The target is a TIGR04076 family protein from a Candidatus Bipolaricaulota bacterium, and the sequence used here may be a single domain of it.

Target sequence: MSKYRITVVKRHSFQDLVDEYVPDHLHPSWGPCGKFTDGQVFDYKGTPPEGFCSRAFASIWGDLSVVMCKGNAGWINKPGTMITCCNDGLTPVVFKLERIEEESS

The starting design is a helical minibinder of 93 residues: SSKAKAVMKEIISIVAKKGGKLSEREFIVTAKELVKKHMGKSPSQLSKKDLEELLDAFVDEGSKYNEKNPNPRNYEIMKASGLILYQIMLLAQ

Backbone model:
């Protein structure tokens, strides 16, 4: 049986865009997403993991579904792995999606 | 279930014919039509168990498709097929 793992690999801020488009009074608190921690790991078991941001989960579902179906991205150098992100254009969270084989063959 | 597998198998077939390129309206229409055709329900009538069976069927049928059809378009085909399943899940809420 396969397991599916979601790892937070980077919480980013496009500071130039934040500086230009976020209202000045919000700047002191506007940084990388606080809903996740770097390196945080989630196991996907058929429902969105507890505590996973719903916008982020909706953003990554398509790529996760390919990983679940043993699909591989030809532009990623590791079979069964995909790199994608949530849809926040200012402070995105970047995720690694992995298909993990539980049983040795 | 056989009904859930029929839904997902036909979704993958339709998406494959279009090379993974469907509009948002086509996603919605395909979701509604195939659930009705094979399960006799609108998506809003699907139980939690029905949705679990559809997901299991998608993983099974999608994996079979990828193994039998080594094609560079398979990523897009499976992604679009998965997005149609997601649309079914949204409509079932």

The site centers on a helical stretch of the target from F57 to C69 and the loop that follows, K70 to W75, with nearby strand residues such as Y44 and M82. The binder faces it with helices 3 and 4. Every structure and outcome below is a computational prediction, with no experimental test behind it.

## Mutant 1: L55R, S63M, G82E, Y86Q

With L55R, S63M, G82E and Y86Q together, the predicted effect is strongly negative. The mutant has no reliable placement on the target. In the starting design, binder L55 and Y86 lie against target W61, binder G82 makes a backbone hydrogen bond to it, and binder S63 touches target K70. Surrounding the tryptophan with charged and polar groups may remove its nonpolar cover, and glutamate may not fit where glycine sits. No single change can be blamed.

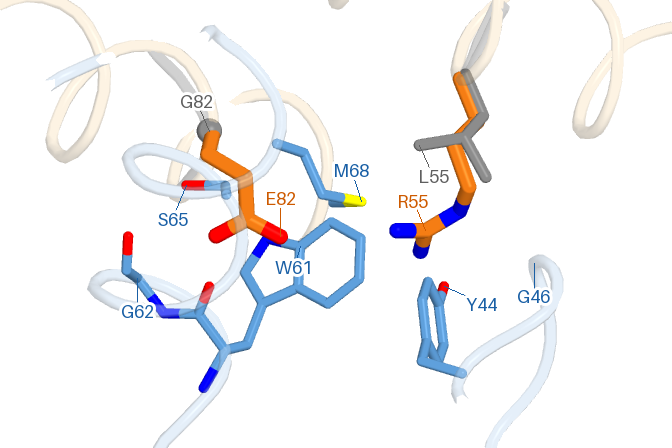
L55R and G82E, laid onto the earlier design's pose near target Y44, W61 and S65, with old side chains in gray, new ones in orange and target residues in blue. Dashes in these pictures mark polar contacts in a single prediction; only those that persist from model to model count as bonds in the text.

## Mutant 2: E67M, K79E

E67M with K79E has a negative predicted effect. Both changes remove salt bridges, from binder E67 to target K70 and from binder K79 to target D63, and the docking becomes uncertain. Glutamate at 79 would also face an aspartate, so repulsion is a plausible cause, though the pair does not isolate it.

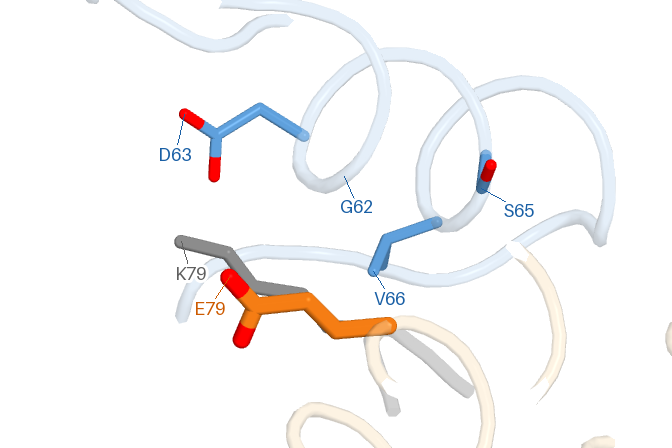
K79E beside target G62, D63 and V66.

## Mutant 3: M78L

For M78L, the predicted effect is positive. Leucine in helix 4 rests on target V66 and C69, just as methionine does, while the hydrogen bond from binder N66 moves from the backbone of target C69 to that of K70. The contacts say little about the gain, but a branched, less flexible side chain may suit this nonpolar patch. M78L enters the working design.

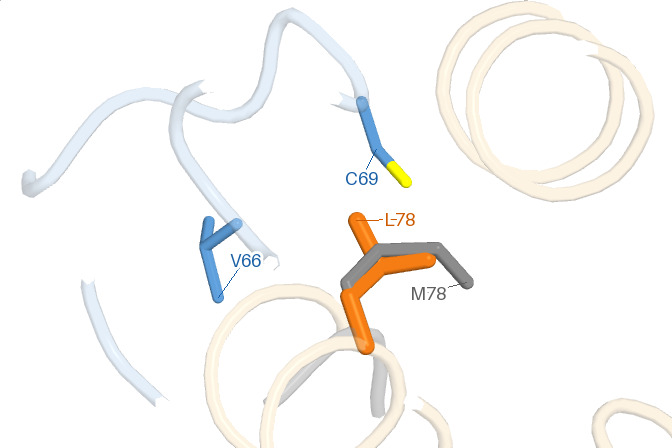
M78L with target V66 and C69.

## Mutant 4: L83F

The predicted effect of L83F is negative. Binder L83 lies over target G62. Phenylalanine keeps that contact and reaches target W61, and binder L85 also settles against W61. The added contacts do not explain the decline; possibly the ring is too bulky so close to the target helix. The working design keeps L83.

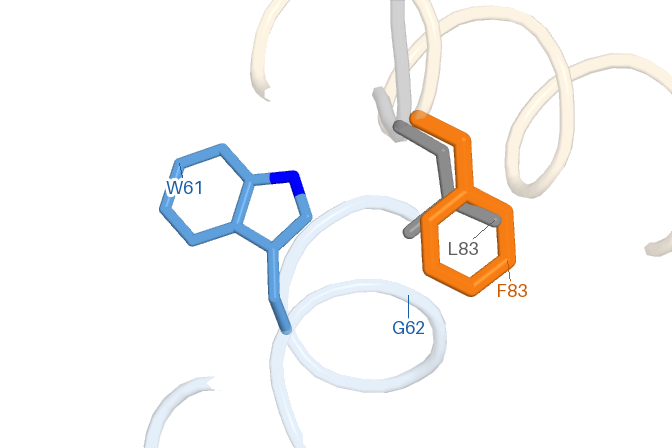
L83F next to target W61 and G62.

## Mutant 5: F58W, E67I, Y75I, Y86R

Combining F58W, E67I, Y75I and Y86R gives a large negative predicted effect. No dependable complex emerges. Binder Y75 normally hydrogen-bonds to target D63 while nestling among target V66, N72, A73, W75 and M82, and isoleucine has neither its hydroxyl nor its reach. The other changes enlarge the ring on target S65 and C69, put a charge by target A58 and W61, and replace a glutamate that now only grazes target K70. Losing Y75 is one suspect among several.

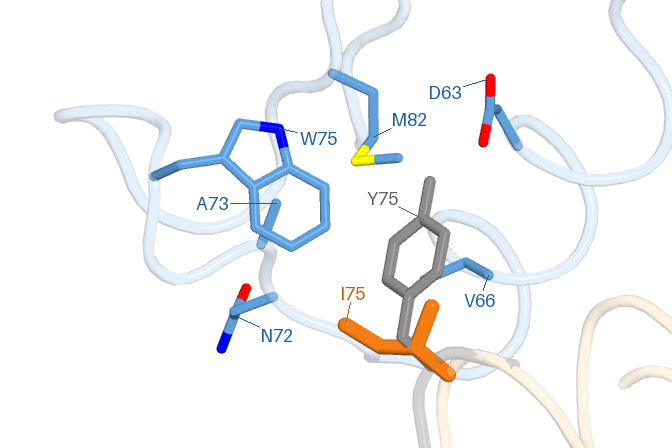
Y75I amid target D63, V66, W75 and M82.

## Mutant 6: L78F, L83N, L85M, M89F

L78F, L83N, L85M and M89F, all in helix 4, are strongly negative in predicted effect. The binder's position is no longer well defined. In the working design, L78 covers target V66 and C69, L83 covers G62, M89 meets W61 and L85 just brushes it. Rigid rings at 78 and 89 may crowd the target, but their effects cannot be separated from the rest.

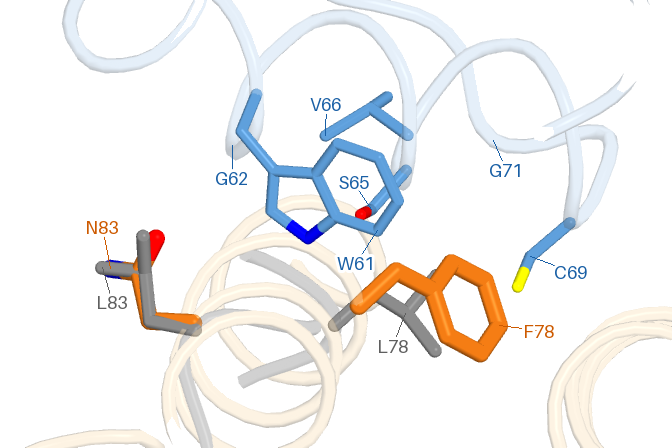
L78F and L83N along target W61, G62, V66 and C69.

## Mutant 7: S63V, N66S

S63V and N66S bring a positive predicted effect. Binder S63 has only glancing contact with the target, whereas valine sits against target C69 and K70. Binder N66 hydrogen-bonds to the backbone of target K70; the shorter serine bonds to that of C69 and leans on K70.

Nearby, binder P70 gains a backbone hydrogen bond to target N72, binder P72 touches the same residue, and binder N74 meets target G71. The pair seems to let the binder settle closer to the target loop. Both changes are carried forward.

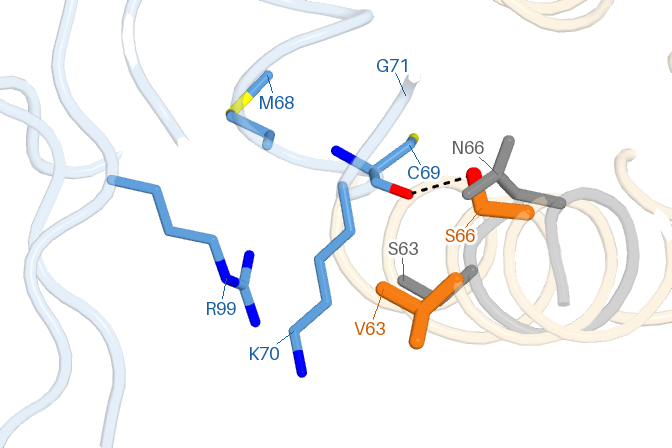
S63V and N66S near target C69, K70 and G71.

## Mutant 8: K79F, L83Q

Together, K79F and L83Q are predicted to be neutral. Phenylalanine at 79 gives up the salt bridge to target D63 but lies across G62, D63 and V66. Glutamine at 83 largely withdraws from target G62. The salt bridge appears replaceable, perhaps because the ring compensates through packing. Neither change is kept.

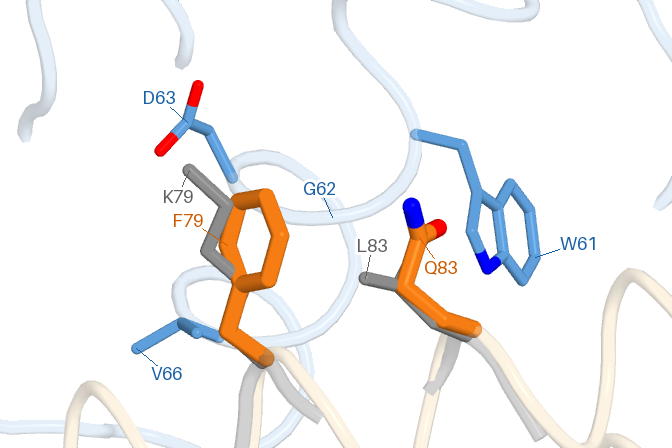
K79F and L83Q facing target W61, G62, D63 and V66.

## Mutant 9: F58L

F58L makes essentially no predicted difference. Binder F58 touches target S65 and C69, while leucine retains only C69. A medium-sized nonpolar side chain seems sufficient here. The working design stays as it is.

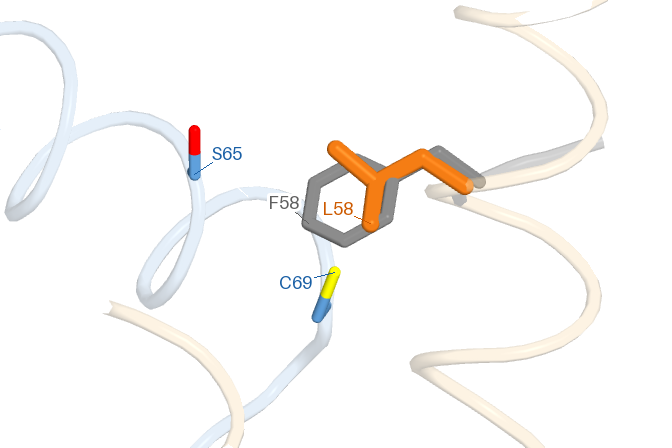
F58L beside target S65 and C69.

## Mutant 10: L83Q

On its own, L83Q has a neutral predicted effect. Leucine's packing on target G62 gives way to faint contact with W61 and G62, so that packing probably contributes little. This also suggests that L83Q was not masking a sizable effect of K79F in mutant 8. The change is not adopted here.

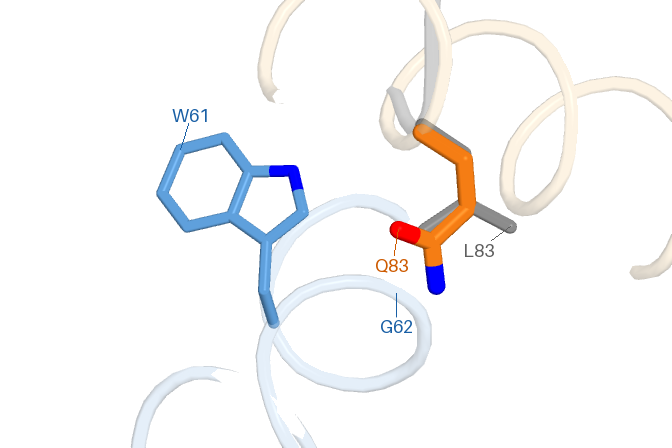
L83Q by target W61 and G62.

## Mutant 11: F58V, V63F

The predicted effect of F58V with V63F is sharply negative. The mutant finds no convincing binding mode. Both binder positions normally touch target C69, with F58 also on S65 and V63 on K70. Valine may be too short to reach from 58, and phenylalanine too large for the space at 63; either or both could be responsible.

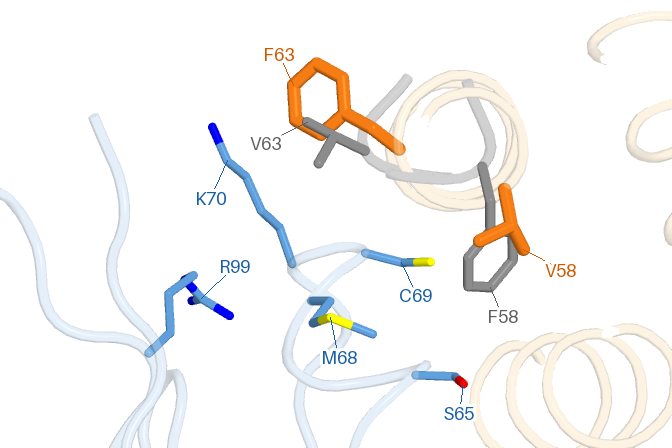
V63F and F58V around target S65, C69 and K70.

## Mutant 12: A16V

With A16V, the predicted effect is negligible. The position is in binder helix 1, and neither side chain makes lasting contact with the target. The working design retains alanine.

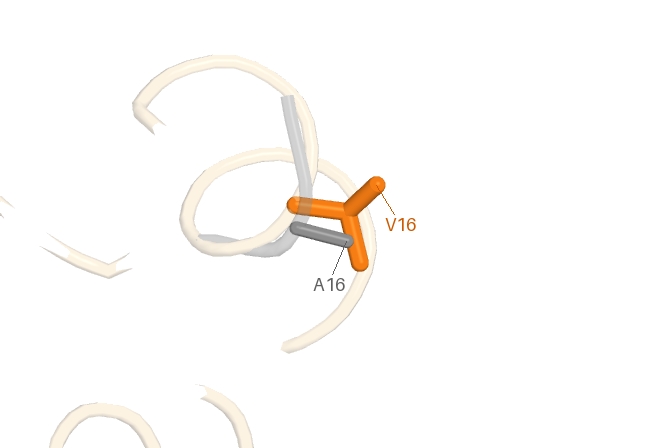
A16V, with no target residue close enough to be drawn.

## Mutant 13: F58L, E76K, L83Q, Y86W

F58L, E76K, L83Q and Y86W combine for a positive predicted effect. Binder Y86 packs against target A58 and W61, and the larger tryptophan extends this to F57. Binder S66 also adds a hydrogen bond to the backbone of target K70. L58 and Q83 make the same reduced contacts as in their neutral single mutants, and position 76 has no persistent target contact before or after.

Wider coverage of the aromatic patch by W86 is the likeliest explanation, although Y86W is not tested alone. All four changes join the working design.

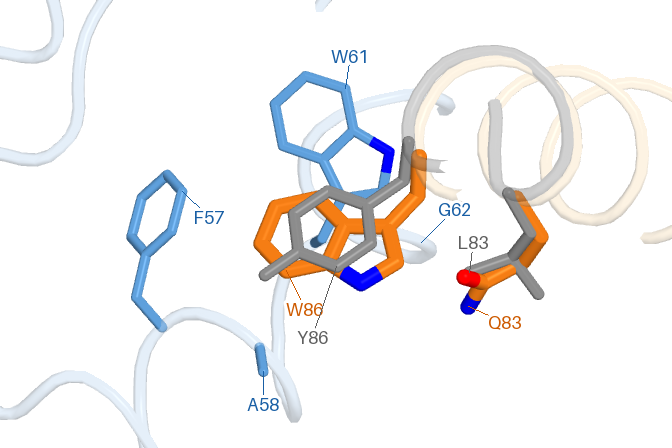
Y86W and L83Q with target F57, A58, W61 and G62.

## Mutant 14: L55F, L58E, P72S, L78V

For L55F, L58E, P72S and L78V, the predicted effect is large and negative. Phenylalanine at 55 keeps target W61 but loses Y44 and G46. Glutamate at 58 trades packing on target C69 for a hydrogen bond to S65, serine at 72 scarcely reaches target N72, and valine at 78 still touches target V66 and C69.

Binder M89 leaves target W61, and binder S66 loses its bond to the target K70 backbone. A regained salt bridge from binder E67 to target K70 and packing of binder Q83 on target G62 do not make up for this. The cause may be poorer nonpolar fit at several places.

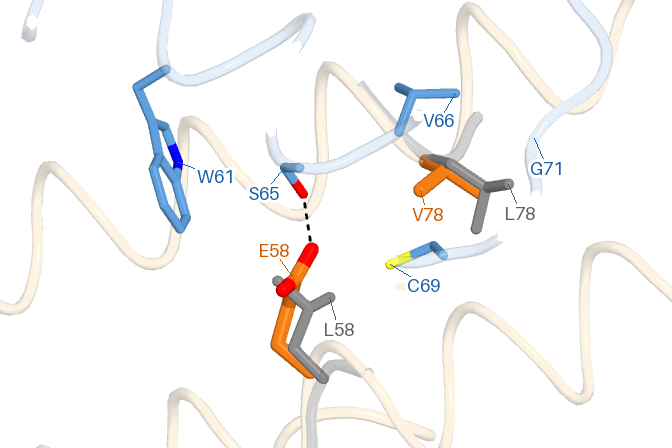
L78V and L58E near target S65, V66 and C69.

## Mutant 15: N71K, L78M

N71K paired with L78M comes out negative in predicted effect. Binder loop position 71 only skims target N72 with either side chain, and methionine at 78 has the same partners as leucine. However, binder P72 slips off target N72, and binder S66 loses its bond to the target K70 backbone, while the E67 salt bridge returns. The result agrees with the preference for leucine in mutant 3, though N71K may contribute. Both changes are dropped.

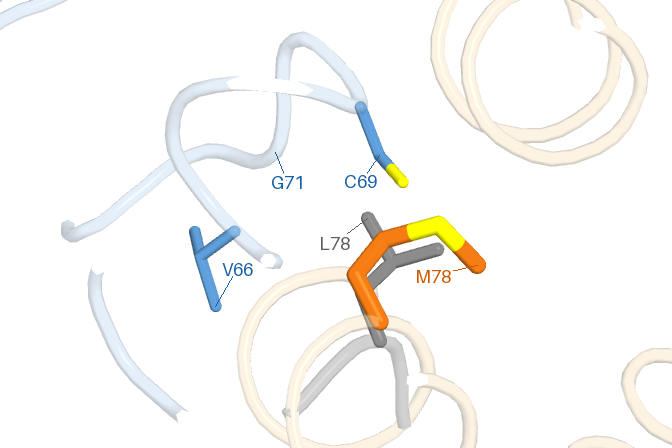
L78M beside target V66, C69 and G71.

## Mutant 16: K79P

K79P has a strongly negative predicted effect. The binder no longer docks consistently. Its K79 normally lies along target G62 and V66 and pairs with D63. Since phenylalanine is tolerated here, the lost charge is unlikely to be the whole cause. Proline lacks a backbone NH and probably distorts helix 4 in the middle of the interface.

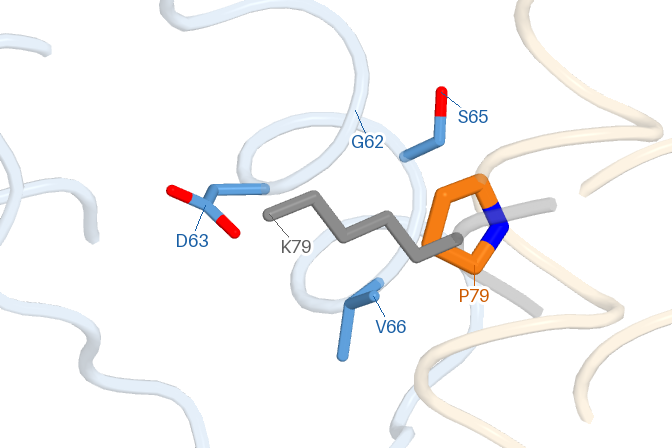
K79P opposite target G62, D63 and V66.

## The final design

The best design overall is mutant 13, which carries F58L, S63V, N66S, E76K, M78L, L83Q and Y86W relative to the start. It is predicted to be far better than the starting design, with a confidently modelled interface.

Final sequence: SSKAKAVMKEIISIVAKKGGKLSEREFIVTAKELVKKHMGKSPSQLSKKDLEELLDALVDEGVKYSEKNPNPRNYKILKASGQILWQIMLLAQ

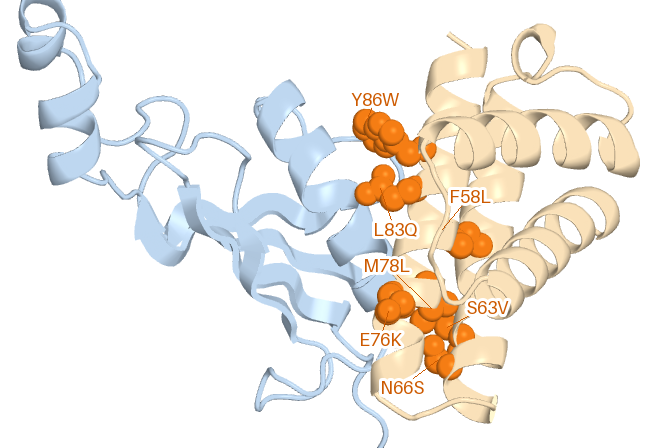
The whole final complex, with the target in pale blue, the binder in pale orange and side chains that differ from the start as orange spheres.

## What this target wants

The predictions favor nonpolar cover for target W61 from binder L55, M89 and a large aromatic at 86, where tryptophan also reaches target F57. Binder G82 bonds to W61 through its backbone. Around target V66 and C69, they favor compact hydrophobic side chains: leucine over methionine at 78, leucine or phenylalanine at 58, and valine at 63 paired with serine at 66. That pair accompanies closer contact between binder P70, P72 and N74 and the target loop.

Binder Y75 combines a hydrogen bond to target D63 with broad packing, though its contribution is never isolated. Position 79 accepts lysine or phenylalanine, and 83 accepts leucine or glutamine.

The predictions argue directly against proline at 79 and phenylalanine at 83. Less certainly, because these changes come in groups, they disfavor an acid facing target D63, charges around target W61 or at binder 58, and bulky rings at 63 or 78.